Client: How does a binder hold a site that combines an exposed strand edge with a helical surface of greasy and charged side chains? The target is a plasmid stabilization protein from the Parcubacteria group.

Target sequence: MIITALFYSSKFITELRRLPEDIIILATKKEQIFKDNPLHPSLRLHQLHGKLKGLWSVSITGAYRIIFERQNNGDILFVSIGKHDIYRNL

Starting minibinder, 94 residues: MSKDDQVKFYGVESFEDVVEQVEKLMELRKKNPEKFKQYAELLELHVIALVGKKELAEALFKGLIEGDEEGIKKALKEIEKALKEKEEKEKKEQ

Folding the sequences together gives this model.
């Protein structure tokens, strides 16, 4: 997976700022791991399907995940972060 | 999603990166206050992760939002001190 640039939606920023400090730190750590090696096993990277086609999920913890969109040119847009009910708000 | 609703950000890995982002933000504040706030919030989040101390990042963010140049300088000095201490601790563990 080639990454050309990282973009952050206002939704993602708002959601991340609301999370506990330890989750903010861990999420940013996962973001760095993702930039270095998007296939790192700890990320549990997988594509979403159906209505959510074009979106991807990265695991922060067993409870928290990052949702991002991958554009054709390799640009990444961080769309949302939160717990497992996050899919209902996409 | 509109491109105006997105922020491009490279992250910060050093004190020098933080200073560079602050300088860019001070210029942006006049041109695009809405974008300025989004960038400042994102910088705050990444500084939390870099320093590991939410309070230092919050002080920087407050200074940026209020346009408090002295507050910004003070926050940057505290962040620099914290990063130096982190580096020295890491050398000691090697």
């Amino acid at each position: 997976m080639i990454i050309t640039a990282l973009f952050y939606s206002s939704k993602f920023i708002t959601e991340l700022r609301r999370l506990p400090e330890d989750i903010i730190i861990l999420a940013t750590k996962k973001e760095q791991i993702f930039k270095d090696n998007p296939l790192h096993p700890s990320l549990r990277l997988h594509q979403l399907h159906g209505k959510l086609k074009g979106l991807w999920s990265v695991s922060i913890t067993g409870a928290y995940r990052i949702i991002f969109e991958r554009q054709n040119n390799g640009d990444i847009l961080f769309v949302s972060i939160g717990k497992h009910d996050i899919y209902r708000n996409l | 999603m509109s491109k105006d609703d997105q922020v491009k950000f490279y992250g910060v890995e050093s004190f020098e990166d933080v200073v560079e982002q602050v300088e860019k933000l001070m210029e942006l504040r006049k041109k695009n206050p809405e974008k300025f706030k989004q960038y400042a919030e994102l910088l705050e989040l990444h500084v939390i992760a870099l320093v590991g101390k939410k309070e230092l990042a919050e002080a920087l963010f407050k200074g940026l939002i209020e346009g408090d140049e002295e507050g910004i300088k003070k926050a940057l000095k505290e962040i620099e001190k914290a990063l130096k201490e982190k580096e020295e601790k890491e050398k000691k563990e090697q």

Consultant: It has to satisfy backbone hydrogen bonds, cover nonpolar surface and accommodate charges together. The starting binder pairs its first strand with the target's and lays its second helix against the target's helices. All structures and binding changes here come from computer predictions, not measurements.

Client: What about the binder mutations Phe9Thr and Lys54His? Phe9 pairs its backbone with target Leu6 and rests on target Tyr8, while Lys54 contacts target Glu21.

Consultant: Predicted affinity is far lower, and the binder has no reliable placement. Losing the aromatic ring may undermine the strand, but either mutation could be responsible.

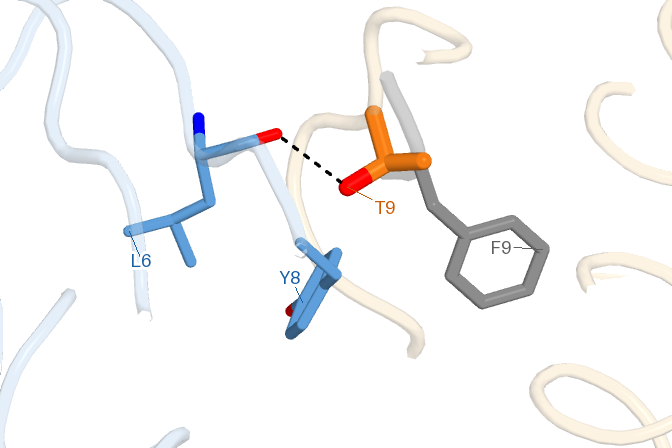
Phe9Thr near target Leu6 and Tyr8, with the old side chain gray, the new one orange and target residues blue. Dashes in these pictures mark polar contacts in a single prediction; a bond that most other predictions lack is treated as absent in the text.

Client: And Gln38Met? In the second helix, Gln38 only grazes target Ser10 and Ile13.

Consultant: This is a better predicted binder and becomes the incumbent, the design that further mutations build on. Met38 packs against both residues, and binder Glu41 and Ile48 gain contacts with target Ile13 and Ile24, respectively. A long nonpolar side chain probably suits the isoleucine better than an amide does.

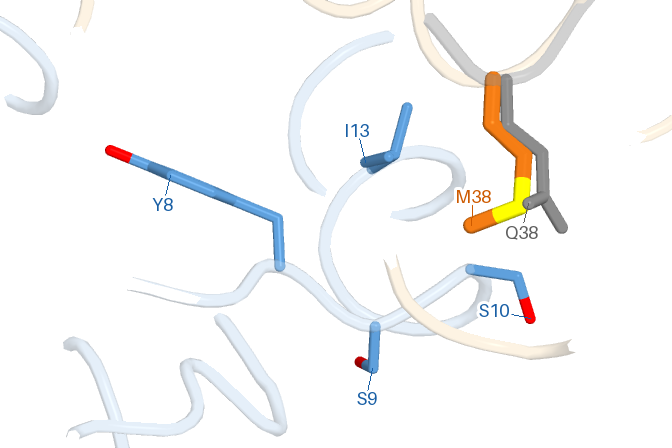
Gln38Met beside target Ser10 and Ile13.

Client: What happens with Leu45Pro and Lys54Arg? Leu45 lies against target Leu16, Arg17 and Ile24. Lys54, in the third helix, touches target Glu21 and bonds to it through its own backbone.

Consultant: The pair is predicted to improve binding, and both join Met38 in the incumbent. Pro45 keeps the leucine's partners, while Arg54 hydrogen-bonds to the backbone of target Leu19. Binder Tyr10 gains target Leu6, and binder Ile48 trades target Ile25 for Glu21. Proline often disrupts helices but seems accommodated here. The gain could reflect the shifted packing, the new bond or both.

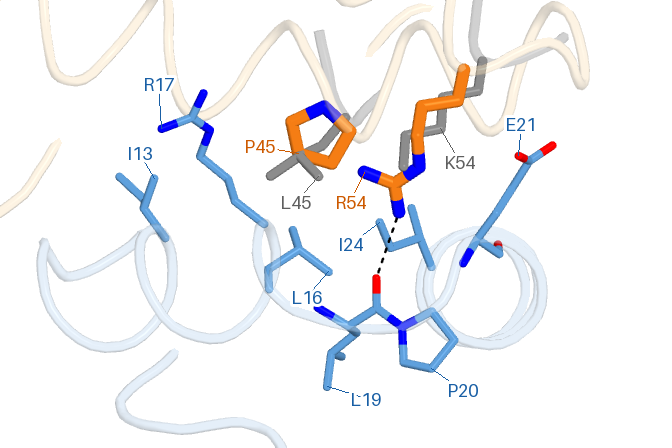
Leu45Pro and Lys54Arg with target Leu16, Arg17, Leu19, Glu21 and Ile24.

Client: How about Met38Thr, where methionine covers target Ser10 and Ile13?

Consultant: The variant is predicted to bind far more weakly. Threonine hardly reaches either residue, and binder Pro45 loses target Ile24. Taken with glutamine, this suggests that the position needs both length and nonpolar character.

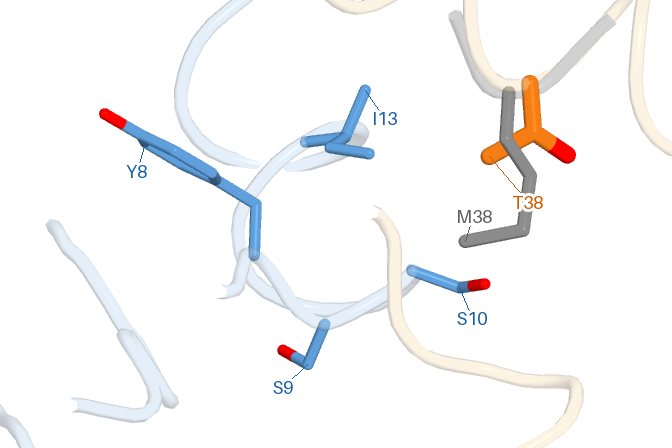
Met38Thr beside target Ser10 and Ile13.

Client: What of Gly52Lys with Glu55Ala? Loop residue Gly52 brushes target Glu21, and Glu55, in the third helix, has no lasting target contact.

Consultant: Predicted affinity is about unchanged, so neither is kept. Lys52 reaches target Ile25, while Ala55 stays uninvolved. The added contact may be too peripheral to matter.

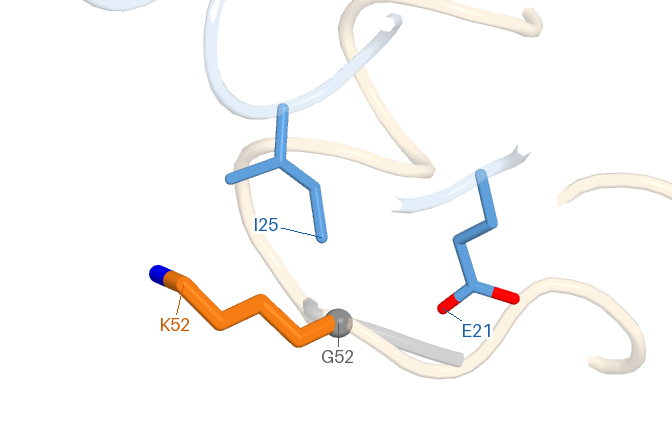
Gly52Lys near target Glu21 and Ile25.

Client: Suppose Gly52Lys comes with Met26Ile, at a first-helix position that has no steady partner on the target?

Consultant: It ranks about level with the incumbent, which stays. Lys52 again meets target Ile25, and Ile26 remains out of the interface.

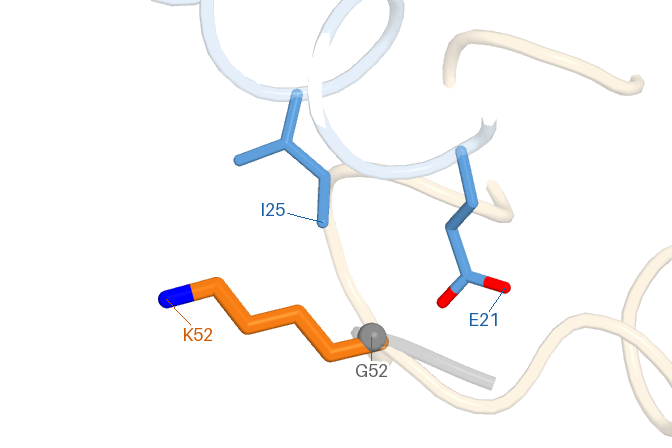
Gly52Lys with target Glu21 and Ile25.

Client: And Glu13Lys? The binder's Glu13 sits in a loop, just skimming target Gln32.

Consultant: Predicted binding hardly moves. Lysine skims the same residue, so charge seems unimportant there.

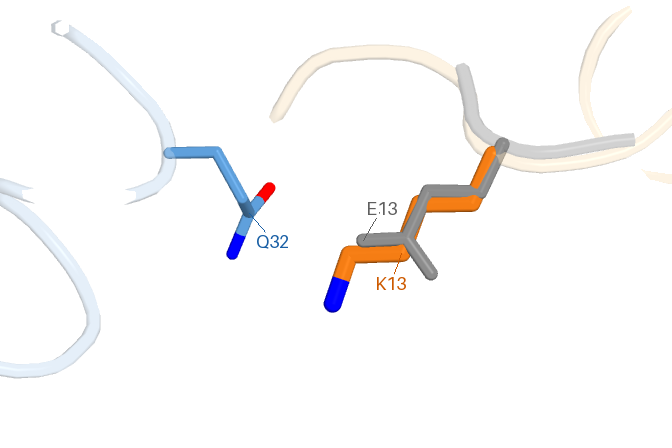
Glu13Lys near target Gln32.

Client: What about Gln6Leu and Glu44Gln? Strand residue Gln6 rests on target Phe7 and Leu77, and Glu44 forms a salt bridge with target Arg17.

Consultant: This is a poorer predicted binder. Leu6 keeps both contacts and adds target Ser9, but Gln44 offers the arginine only a hydrogen bond, and binder Asp5 loses its bonds to target Ser10. Those polar losses may outweigh the extra packing, though the two mutations cannot be separated.

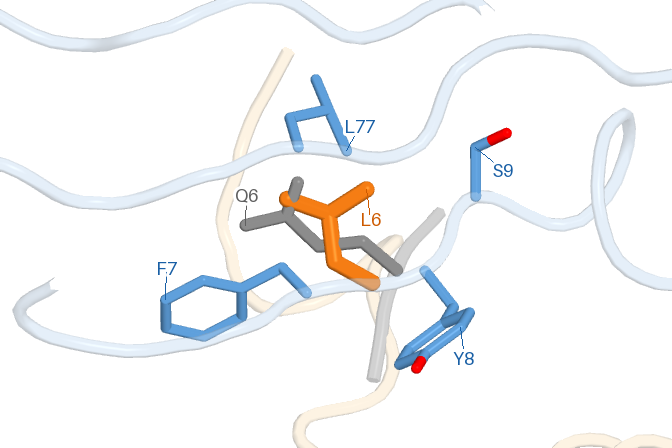
Gln6Leu among target Phe7, Ser9 and Leu77.

Client: How do Leu42Phe and Phe61Gln fare? Leu42 sits against target Tyr8 and Ile13, and Phe61, in the third helix, against target Arg17.

Consultant: They rank far lower. Phe42 adds target Phe12 to its contacts, but Gln61 scarcely meets the arginine, and binder Phe9 loses its backbone bond to target Leu6. The larger ring may pry at the strand pairing, or uncovering the arginine may be costly.

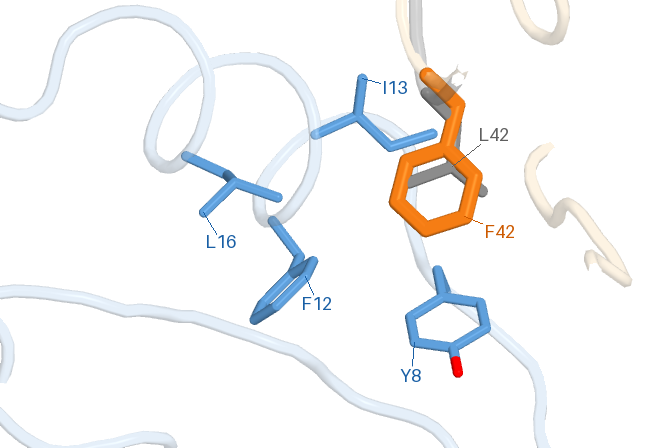
Leu42Phe among target Tyr8, Phe12 and Ile13.

Client: And Glu13Lys together with Gly52Lys, where the old residues lightly touch target Gln32 and Glu21?

Consultant: The ranking is essentially the same, and neither is adopted. Lys52 lies on target Ile25 but also near target Lys29, whose like charge might offset any benefit.

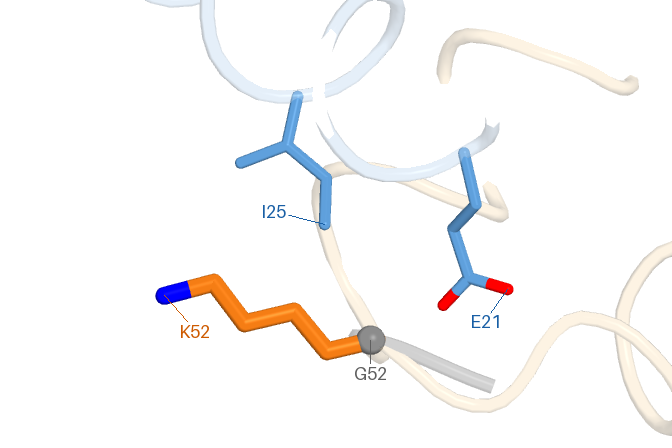
Gly52Lys alongside target Glu21 and Ile25.

Client: What does His46Leu do? His46, in the second helix, hydrogen-bonds to target Glu31.

Consultant: It is predicted to impair binding. Leucine loses that bond and only grazes target Thr28, while binder Met38 and Ala49 lose target Ile13 and Ile25, respectively. It may fit this space less well, unsettling the helix's packing.

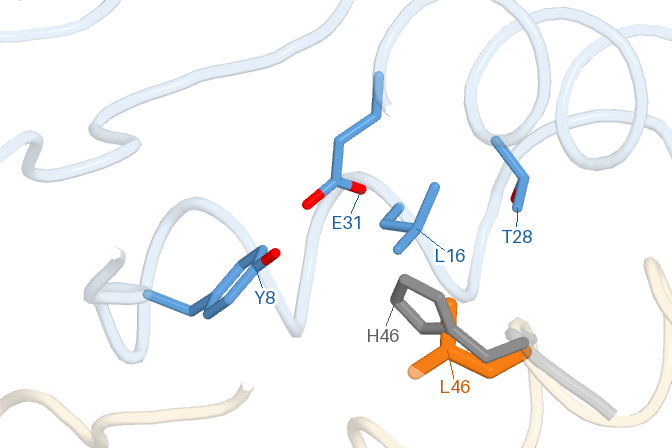
His46Leu near target Tyr8, Thr28 and Glu31.

Client: And Gly11Gln? This glycine, in the loop after the strand, makes faint contact with target Lys35.

Consultant: Predicted affinity is lower. Gln11 touches and hydrogen-bonds to target Gln32, but the backbones of binder Phe9 and Tyr10 lose their bonds to target Leu6 and Lys35. Glycine probably permits a backbone shape that supports those bonds.

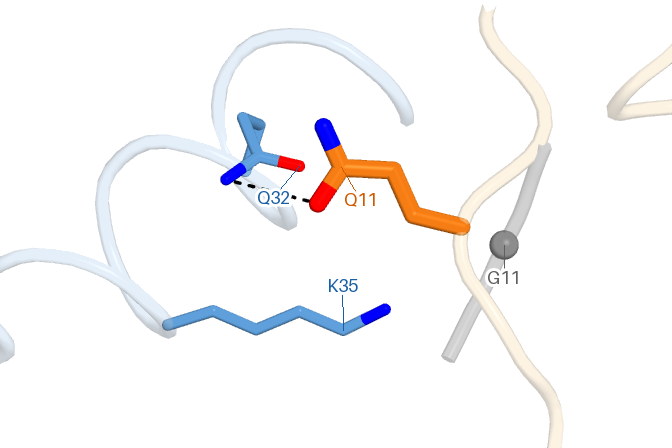
Gly11Gln beside target Gln32 and Lys35.

Client: What about Leu42Glu, at the leucine resting on target Tyr8 and Ile13?

Consultant: That makes a far poorer predicted binder, with no dependable bound arrangement. Burying a carboxylate against this greasy patch would likely cost hydration with little in return.

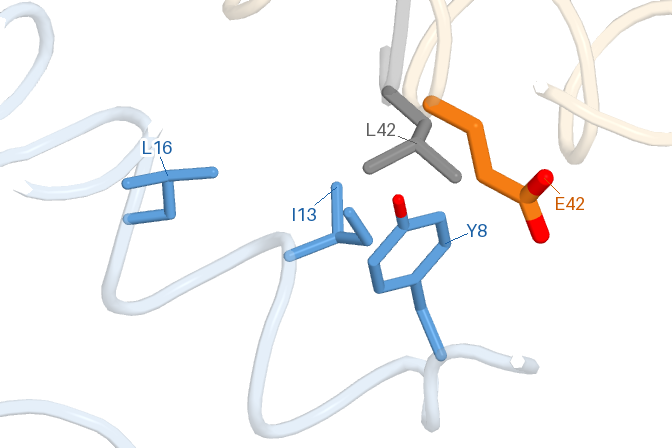
Leu42Glu with target Tyr8, Ile13 and Leu16.

Client: And His46Phe, replacing the histidine bonded to target Glu31?

Consultant: It ranks about equal, so histidine stays. Phe46 lies against target Tyr8, Thr28 and Glu31. Packing apparently compensates for the hydrogen bond, and the contrast with leucine suggests that a flat ring matters here.

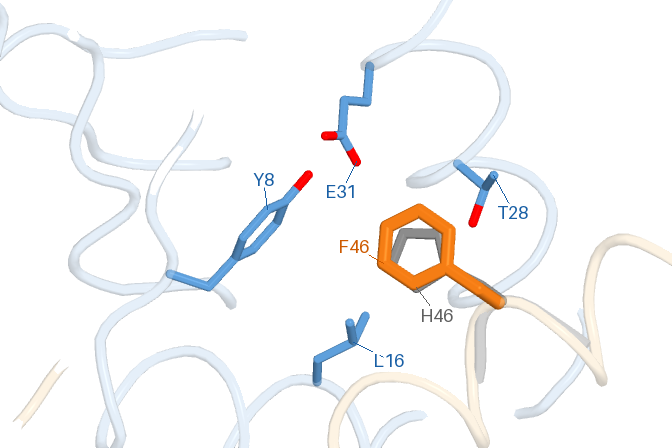
His46Phe among target Tyr8, Thr28 and Glu31.

Client: What follows from Lys8Met and Glu41Tyr? Strand residue Lys8 leans on target Phe7, while Glu41 both packs against target Arg17 and forms a salt bridge with it.

Consultant: The variant is predicted to bind much more weakly. Both new residues keep the packing, but the salt bridge disappears and binder Phe61 loses the arginine too. Lost charge pairing is a plausible cause, although Met8 may contribute.

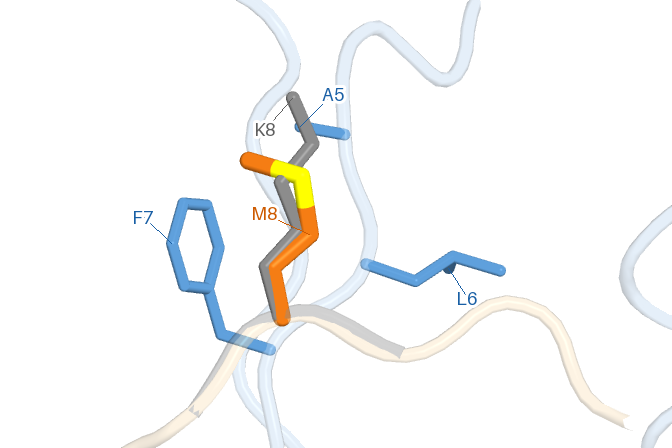
Lys8Met beside target Ala5, Leu6 and Phe7.

Client: How about Asp5Trp with Leu42Ser? Asp5, just before the strand, hydrogen-bonds to target Ser10, and Leu42 covers target Tyr8 and Ile13.

Consultant: Predicted affinity is much lower. Trp5 retains only the backbone-to-backbone bond. Ser42 still touches both partners, but binder Tyr10 loses its bond to target Lys35. A small polar residue probably covers the patch poorly, though the tryptophan could share the blame.

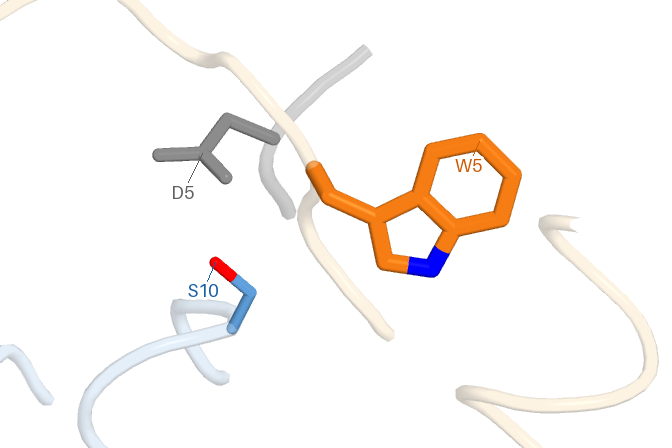
Asp5Trp beside target Ser10.

Client: And Met1Ser? The terminal methionine lies against target Leu77.

Consultant: There is no appreciable change in predicted binding, and Met1 remains. Serine barely reaches the leucine, so that contact looks dispensable.

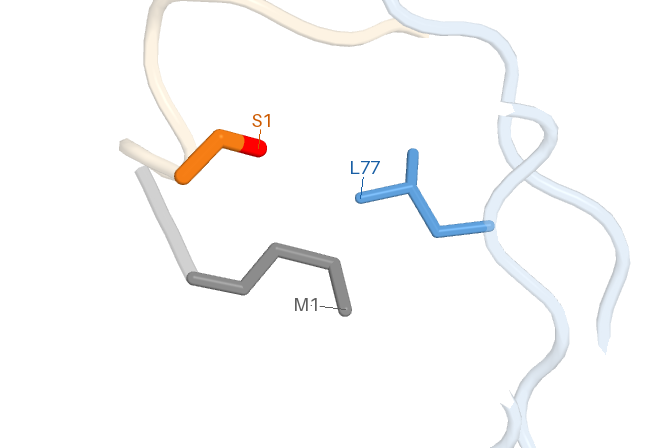
Met1Ser near target Leu77, with the old binder laid onto the new pose.

Client: What about His46Asp and Lys53Leu? His46 bonds to target Glu31, and loop residue Lys53 brushes target Glu21.

Consultant: The variant ranks far lower and has no trustworthy pose. Aspartate lacks a ring and might repel target Glu31, but an effect of Leu53 cannot be excluded.

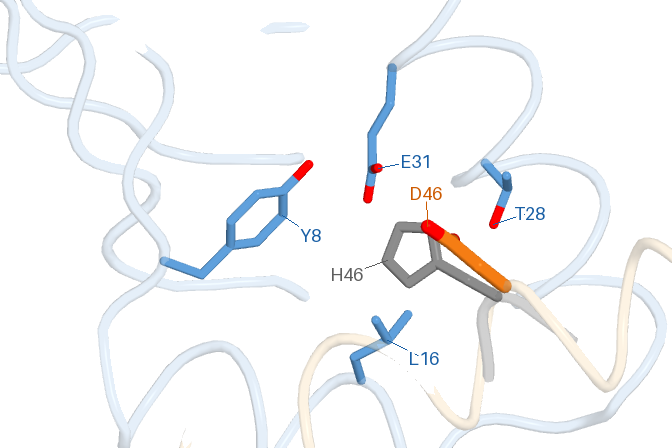
His46Asp near target Tyr8, Thr28 and Glu31, with the variant laid onto the earlier design's pose.

Client: Which design comes out best overall?

Consultant: The one carrying Gln38Met, Leu45Pro and Lys54Arg. Its predicted affinity is far higher than the starting design's, and its interface is modelled with confidence.

Final sequence: MSKDDQVKFYGVESFEDVVEQVEKLMELRKKNPEKFKMYAELLEPHVIALVGKRELAEALFKGLIEGDEEGIKKALKEIEKALKEKEEKEKKEQ

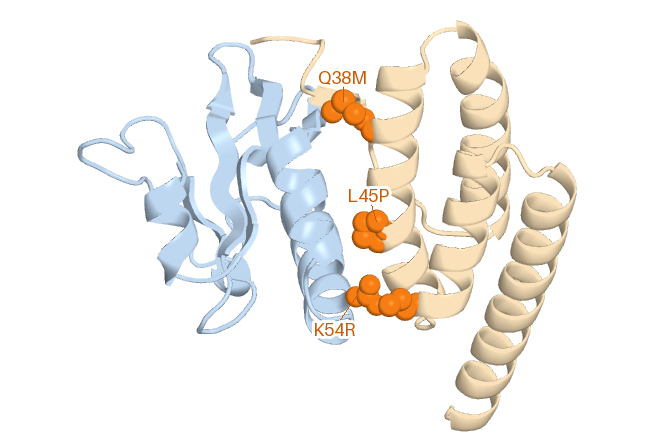
The final complex, with the target pale blue, the binder pale orange and the side chains changed by Gln38Met, Leu45Pro and Lys54Arg as orange spheres.

Client: So what does this target want from a binder?

Consultant: The predictions favor backbone pairing from binder Asp5, Val7 and Phe9 to target Ser10, Tyr8 and Leu6, followed by glycine at binder position 11. Around target Ile13, they favor a long nonpolar side chain at binder position 38 and leucine at 42. Target Arg17 appears best served by binder Glu41, Glu44 and Phe61, though each is changed only alongside another mutation. Binder position 46 prefers a ring, either histidine or phenylalanine, and Pro45 and Arg54 are favored as a pair.

They disfavor charge at binder position 42, a short side chain at 38, and new contacts gained at the expense of backbone bonds. Changes at binder positions 1, 13, 26, 52 and 55 make little predicted difference.